Biochemist: What is the target, and where is its site?

Structural biologist: It is a virion structural protein, or possibly one domain of it, from an unclassified tailed phage (Caudoviricetes). The site spans a helical face and the neighbouring strands. Every structure and binding effect here is a computed estimate, presumably sensible but not measured.

Biochemist: The target sequence is MSWILATIVSTGAIGELPVVKEEEVSVSSIEVCRAIIDQHSSLYTRNNWNISYHRGDNSELHVINTNRTTKIIFVCKEKK

The starting antibody Fv is VH: QVQLQESGPGLVAPSQSLSITCTVSGFSLFFYFINWVRQPPGKGLEWLGMIILKVFIRYNSALKSRLSISKDNSKSQVFLKMNSLHTDDTARYYCARDEDNSMGYWGQGTTLTVSS VL: DIVLTQSPASLSASVGETVTITCRASGNIDNELAWYQQKQGKSPQLLVYSASNLADGVPSRFSGSGSGTQYSLKINSLQPEDFGSYYCQHSFSFPLTFGGGTKLEIK

Co-folded model of the target and the binder:
């Protein structure tokens, strides 16, 4: 069993079709993936991005900056 | 201890391409944003671009057709490429770590001279 | 693109004076403004972030203020080491931009 951190970047005005790009990073466990997400949460908060967690296990983070027309999703996925 | 250091070719002919490397230590590139900034001799600072994620890079509007920024997290390196050089591209080039929406740590800079 | 206009472009002041440098943005930047000091031949150094927060190690004689489109850097009791150039920079939206700079000369 291995895990990935998937990062999805959507740019463009809200309500329009966004430009979407994605990257994935292999991680050794769900716990490592969650720790990475928490570090991103802190980083984006310090840079005045709006953050929200979207799963109760802290495995999906949404990060939004409307002035920069950007949404980023960080999500832990099990690699099958 | 946070450090950034730029290295580049020094002297390049017009119409050629620039490649500058920013090597970082004391932090992981995975968790920080990196800016590139240049300063022509005797002039002000000009923002060139920022890399936030491998797939999320933003550029100076006037220069974006000539610029490419990338990084290798495992090598702790950020790369700046600029094509179609002119003499006006003569400047000191800096990389800087962005945090708190500001550039708290800067490299020493590397000078590029574009001359035939 | 948001344009930052600094004034004055240069100024001379004596040790012990208080000086104020201004930065005007062409649109609201919602306090997402930084100030940098650059001494001759050196890299820029962060002074202020988020309009009013002093960076670590910056003397308390420096202060930032402002909101919306109007921002200021104030240097109380000017010291000989304060001469150099000062730049504002916004992070409100892409692209990031710098002001044109202010050269501070000590009499």

With each chain numbered sequentially, how does it sit?

Structural biologist: VH CDR-H1 lies against the target helix around Ile36 and Leu43, CDR-H2 covers the strands, and CDR-H3 meets Arg46 and Asn47. VL CDR-L3 reaches the target's Asn67 and Arg68. Each round is compared with the incumbent, the best design so far.

Biochemist: Does the first replacement, VH Asp100 to Tyr, hurt binding?

Structural biologist: No, it is predicted to help, and becomes the incumbent. This CDR-H3 residue trades a salt bridge with the target's Arg46 for packing against it, keeping its backbone hydrogen bond to Asn47. VL Glu32 also gains contact with target Asn48. With VH Glu99 next door, a second acid may be unnecessary.

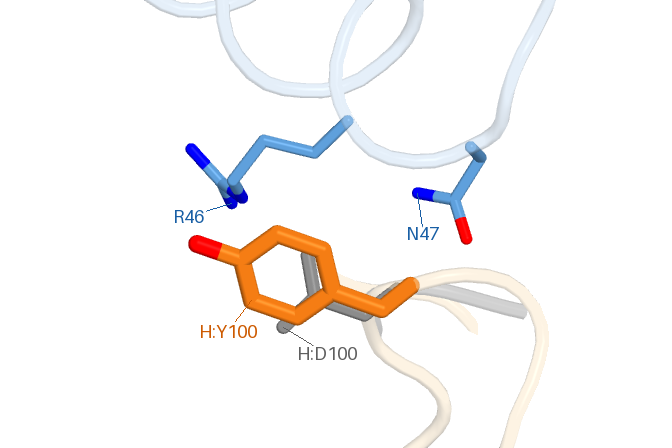
VH Asp100 to Tyr beside target Arg46 and Asn47, with the old side chain gray, the new orange and the target blue. These views use one predicted model apiece and draw its polar contacts as dashes; some don't hold up in repeat predictions, and the text doesn't count them.

Biochemist: Claim: VH Tyr32 to Ser and Ile52 to Leu, with VL Ser93 to Arg and Phe94 to Thr, leave binding about equal. True or false?

Structural biologist: False; predicted binding is far worse, and no reliable complex emerges. In the incumbent, VH Ile52 rests on target Tyr44 and VL Phe94 on Arg68, while the other two only graze the target. Losing that ring while adding a positive charge near Arg68 could be costly.

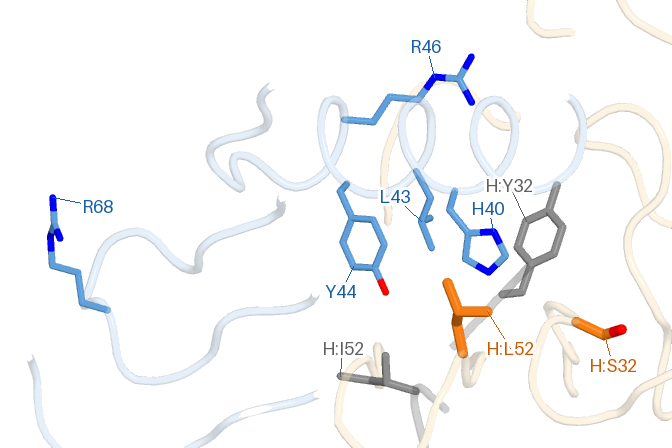
VH Ile52 to Leu and Tyr32 to Ser near target Leu43, Tyr44 and Arg68.

Biochemist: Do VH Tyr32 to Asn and Tyr100 to Ala, with VL Phe92 to Thr, strengthen binding?

Structural biologist: No; predicted binding matches the incumbent, which stays. VH Ala100 only brushes the target's Arg46 and Asn47, and VL Thr92 gives up packing on Asn67. VH Leu53 gains contact with target Phe74, perhaps compensating, but none of these rings seems indispensable.

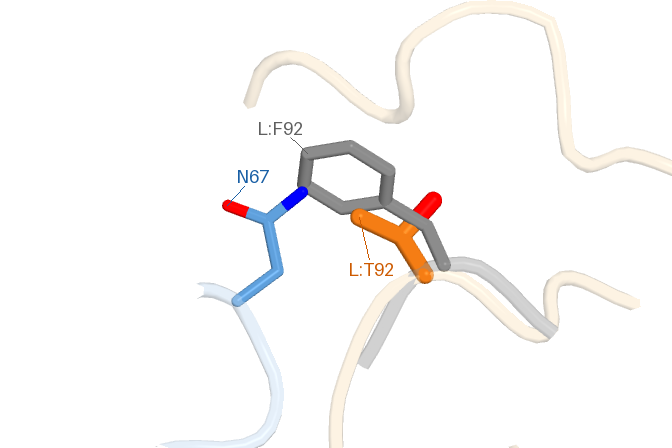
VL Phe92 to Thr beside target Asn67.

Biochemist: Does changing VH Phe30, Phe31 and Tyr100 all to Gln hurt?

Structural biologist: Yes, predicted binding falls sharply. VH position 30 loses the target's Leu5, Val25 and Ile36. VH Gln31 hydrogen-bonds to Gln39 but leaves Ile36 and His40, while VH Gln100 still packs on Arg46 without the bond to Asn47. Polar amides probably cover the greasy patch under CDR-H1 poorly.

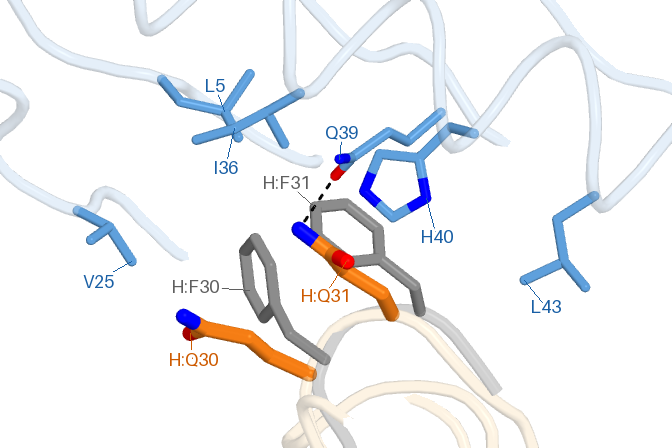
VH Phe30 to Gln and Phe31 to Gln near target Ile36, Gln39 and His40.

Biochemist: Claim: VH Phe30 to Tyr alone binds about as well as the incumbent. True?

Structural biologist: False; it is predicted to bind worse. The ring keeps target Leu5, Val25 and Ile36 and adds His40. CDR-H2 gains contacts too, although VL Glu32 loses target Asn48. The contacts don't clearly explain the decline.

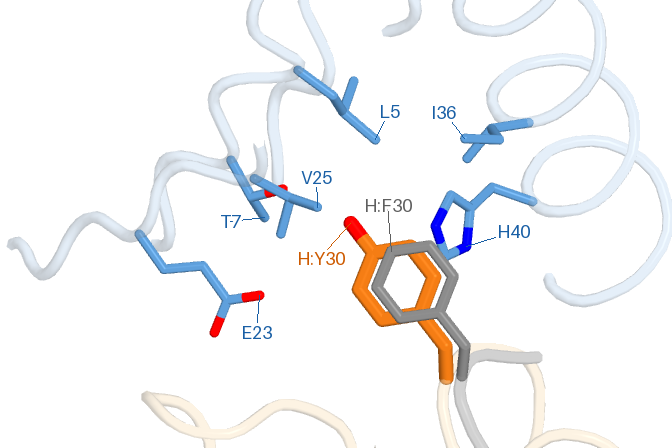
VH Phe30 to Tyr among target Leu5, Val25, Ile36 and His40.

Biochemist: Do VH Val55 to Pro, with VL Phe92 to Pro and Phe94 to Tyr, give stronger binding?

Structural biologist: No, predicted binding weakens greatly, with no dependable placement. VH Val55 normally lies along target Lys21 to Glu23, with a backbone hydrogen bond to Glu23. Proline lacks an amide hydrogen and restricts the backbone, so it may distort either loop.

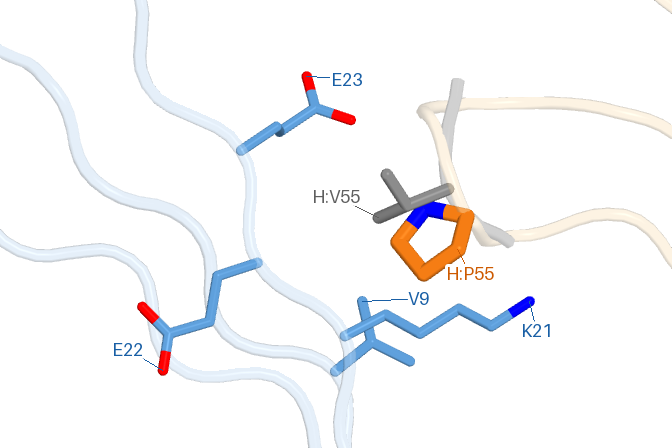
VH Val55 to Pro, laid onto the earlier pose, by target Lys21, Glu22 and Glu23.

Biochemist: Do VH Ile52 to Leu, Val55 to Ile and Glu99 to Asp hurt?

Structural biologist: No, they are predicted to help, and all three carry forward. VH Ile55 loses the backbone bond to target Glu23 but extends its packing to Thr7 and Val9. VH Asp99 keeps the Arg46 salt bridge and adds a hydrogen bond to Asn47. VH Leu52 loosens from Tyr44. Broader strand coverage and a closer polar fit may both contribute.

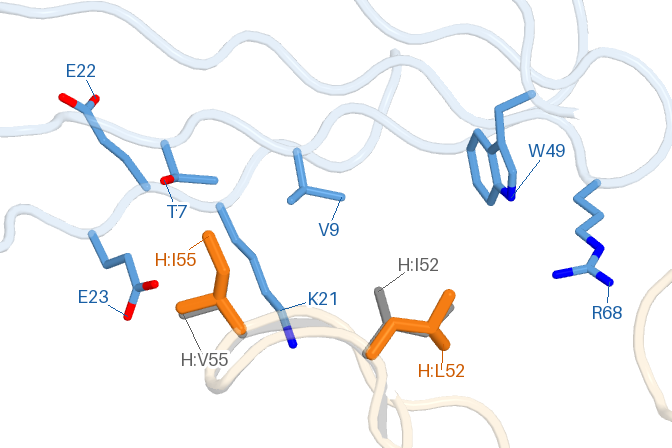
VH Val55 to Ile and Ile52 to Leu near target Thr7, Val9 and Trp49.

Biochemist: Claim: VH Asn101 to Leu makes little difference. True or false?

Structural biologist: False; predicted binding is far worse, and the complex becomes uncertain. VH Asn101 packs on target Asn47 and hydrogen-bonds with it, including to its backbone. Leucine is similar in size but its side chain cannot hydrogen-bond, so the amide probably matters.

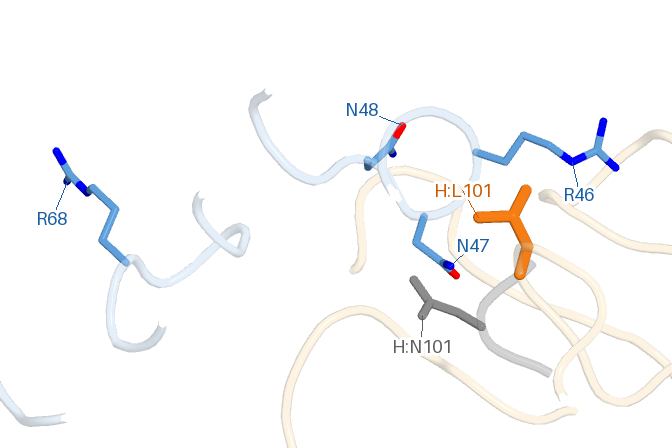
VH Asn101 to Leu near target Asn47 and Arg68.

Biochemist: Do VH Phe31 to Glu, Asp98 to Gly and Asp99 to Glu, with VL Phe92 to Tyr, strengthen binding?

Structural biologist: No, the prediction is much weaker, without a trustworthy arrangement. A charge replaces the VH ring covering target Ile36, Gln39 and His40, and glycine may loosen CDR-H3. Either could matter, but neither is tested alone.

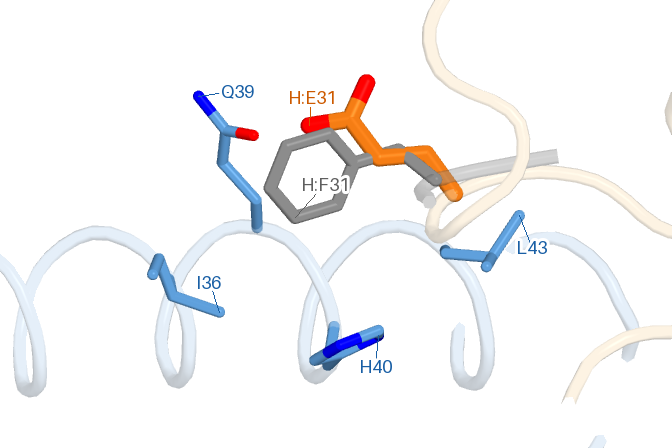
VH Phe31 to Glu, laid onto the earlier pose, near target Ile36, Gln39 and His40.

Biochemist: Do VH Leu52 to Asp, Ile55 to Asp and Asn101 to Ile hurt?

Structural biologist: Yes, severely in the prediction, which finds no convincing fit. VH Asp55 would bring negative charge beside the target's Glu22 and Glu23, and VH Asp52 would sit near Trp49. VH position 101 again loses its amide, which might suffice by itself.

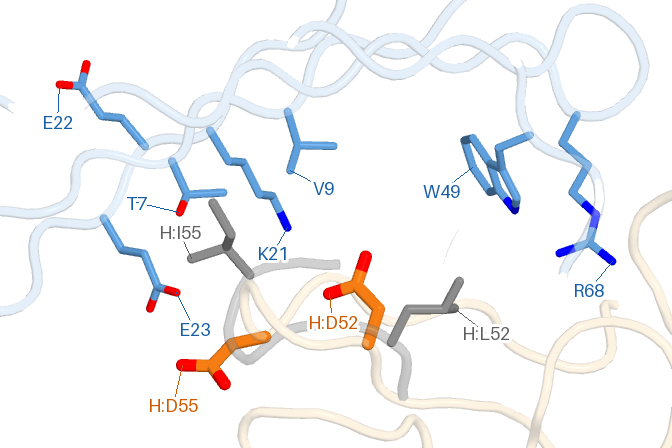
VH Ile55 to Asp and Leu52 to Asp, laid onto the earlier pose, near target Glu22, Glu23 and Trp49.

Biochemist: Claim: VH Tyr100 to Trp and the incumbent bind about equally. True?

Structural biologist: False; the variant is expected to bind far worse and has no well-defined position. The tyrosine fits against target Arg46 with its backbone bonded to Asn47. Since alanine is tolerated in an earlier combination, the indole is plausibly too bulky.

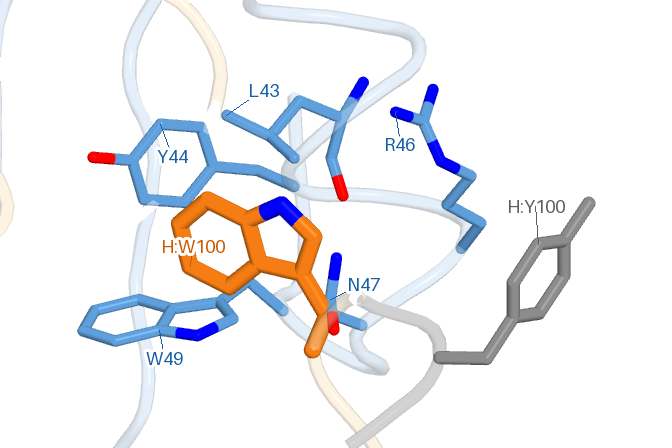
VH Tyr100 to Trp, laid onto the earlier pose, near target Arg46 and Asn47.

Biochemist: Does VL Glu32 to Thr bring stronger binding?

Structural biologist: No, modelled binding weakens greatly. The CDR-L1 glutamate packs on target Asn48, whereas the shorter threonine makes no lasting contact. VH Asp99 also stops packing on Arg46, so the glutamate may help seat CDR-H3.

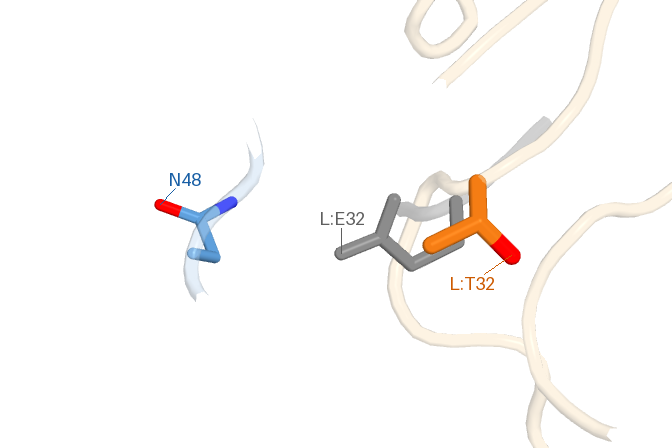
VL Glu32 to Thr beside target Asn48.

Biochemist: Do VH Phe33 to Gly, Lys54 to Asn, Asp99 to Glu and Tyr100 to Asp hurt?

Structural biologist: Yes, predicted binding drops steeply, and the docking is unresolved. Glycine removes the VH ring lying across target Leu43, Tyr44 and Asn47, probably leaving a gap. The CDR-H3 replacements also undo parts of earlier improved designs, while VH Lys54 has little contact to lose.

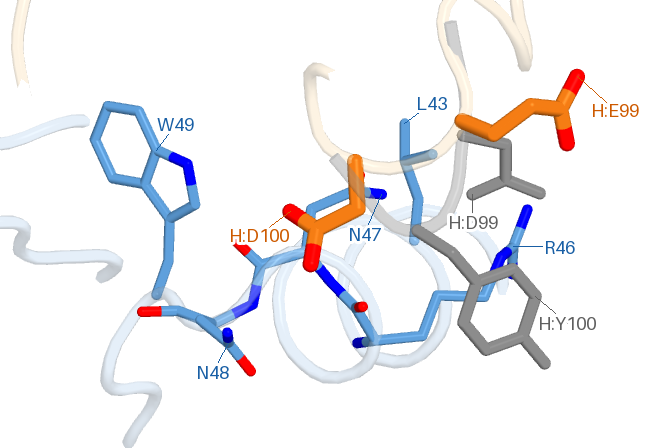
VH Asp99 to Glu and Tyr100 to Asp, laid onto the earlier pose, near target Arg46 and Asn47.

Biochemist: Claim: VH Phe30 to Tyr, Tyr32 to Thr and Phe56 to Leu, with VL Phe92 to Tyr, leave binding about equal. True or false?

Structural biologist: False; predicted binding is better, and this is the new incumbent. VL Tyr92 adds a hydrogen bond to target Asn67. VH Leu56 keeps Val9, Thr70 and Ile72 but releases Thr11 and Trp49, and VH Leu52 now packs on Trp49. VH position 30 shifts from Ile36 to His40, and VH Thr32 stays peripheral. Tyr30 fares worse alone earlier, so its partners or the changed background may explain the gain.

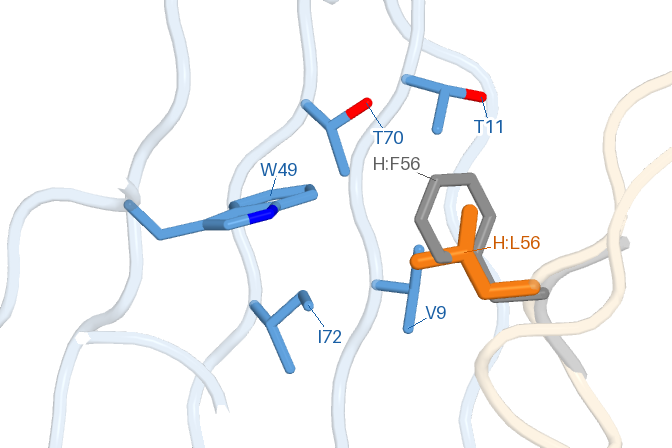
VH Phe56 to Leu among target Val9, Trp49, Thr70 and Ile72.

Biochemist: Do VH Lys54 to Thr, Leu56 to Met and Tyr100 to Ser strengthen binding?

Structural biologist: No, computed binding is far weaker. VH Met56 loses target Thr70, and VH Ser100 keeps the Asn47 bond but no longer packs on Arg46. VH Tyr30, Arg58 and Asp99 lose packing too, suggesting a general loosening.

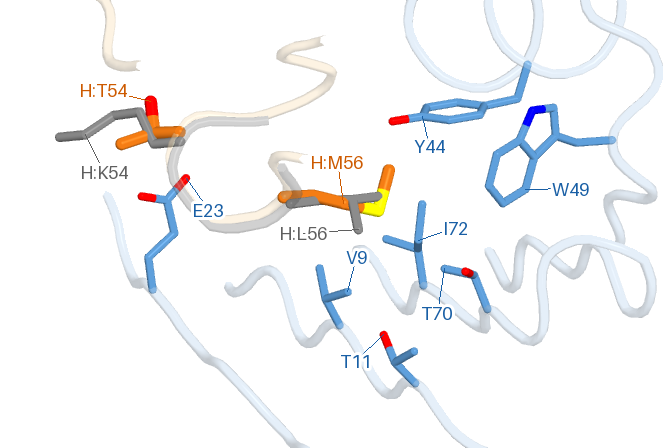
VH Leu56 to Met and Lys54 to Thr near target Val9, Glu23 and Ile72.

Biochemist: Do VH Leu52 to Ile, Ile55 to Val, Leu56 to Phe and Tyr100 to Arg hurt?

Structural biologist: Yes, heavily in the prediction, with no credible complex. The first three restore the starting CDR-H2, which previously docks well enough. That casts suspicion on VH Arg100, whose charge could repel target Arg46.

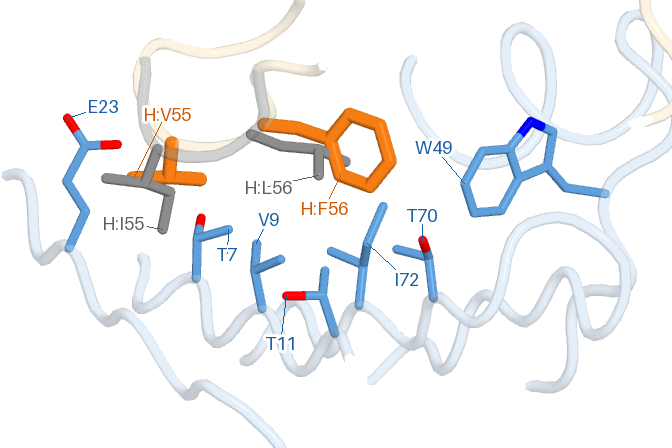
VH Leu56 to Phe and Ile55 to Val, laid onto the earlier pose, near target Val9 and Ile72.

Biochemist: Claim: VH Phe33 to Asp, Ile55 to Val, Leu56 to Gly and Tyr100 to Gln leave binding about equal. True?

Structural biologist: False; predicted binding is far worse, and no placement is reliable. VH Asp33 would put a charge against target Leu43 and Tyr44, while VH Gly56 would uncover Val9 and Ile72. Hydrophobic contact probably suffers on helix and strands together.

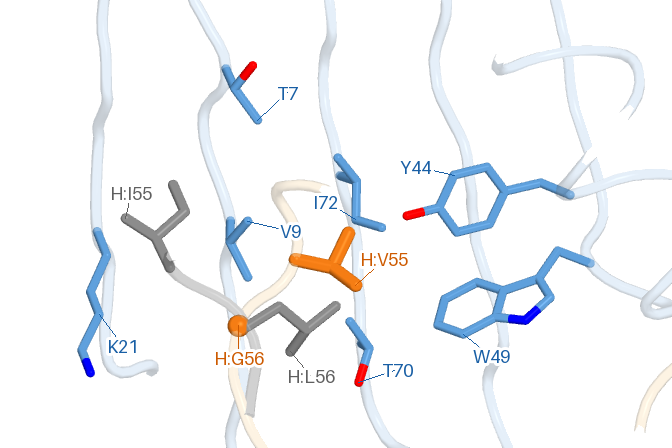
VH Ile55 to Val and Leu56 to Gly, laid onto the earlier pose, near target Val9 and Ile72.

Biochemist: Which design is best overall?

Structural biologist: The round fourteen design, which also carries the replacements from rounds one and seven. It has a confidently modelled interface and is predicted to bind far better than the start.

Its sequence is VH: QVQLQESGPGLVAPSQSLSITCTVSGFSLYFTFINWVRQPPGKGLEWLGMILLKILIRYNSALKSRLSISKDNSKSQVFLKMNSLHTDDTARYYCARDDYNSMGYWGQGTTLTVSS VL: DIVLTQSPASLSASVGETVTITCRASGNIDNELAWYQQKQGKSPQLLVYSASNLADGVPSRFSGSGSGTQYSLKINSLQPEDFGSYYCQHSYSFPLTFGGGTKLEIK

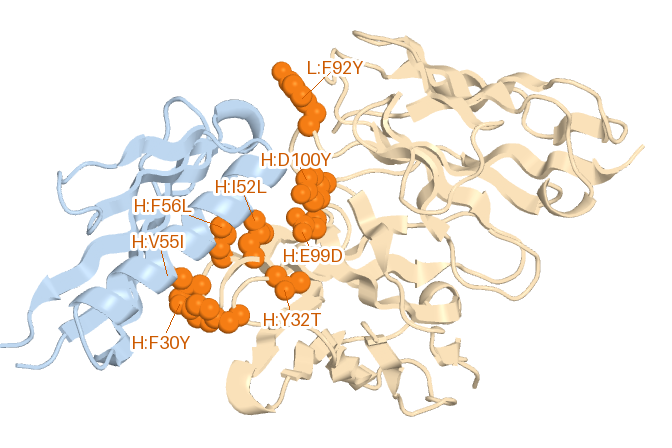
The final complex, with the target pale blue, the binder pale orange and side chains differing from the start as orange spheres.

Biochemist: What does this target want from a binder?

Structural biologist: The predictions favor aromatic rings at VH 31 and 33 against the target helix, and aliphatic side chains at VH 52, 53, 55 and 56 over Trp49 and the strands, though this rests on combined replacements. Around target Arg46 and Asn47, they favor VH Asp99, Tyr100 and Asn101. On VL, the best design has Tyr92 at target Asn67 and Phe94 on Arg68, and keeps Glu32, although its Asn48 contact comes and goes.

Single replacements argue against Trp at VH 100, Leu at VH 101 and Thr at VL 32. More tentatively, the predictions disfavor charges or glycine on the hydrophobic patches, proline in the contacting loops, and positive charge beside the target's arginines.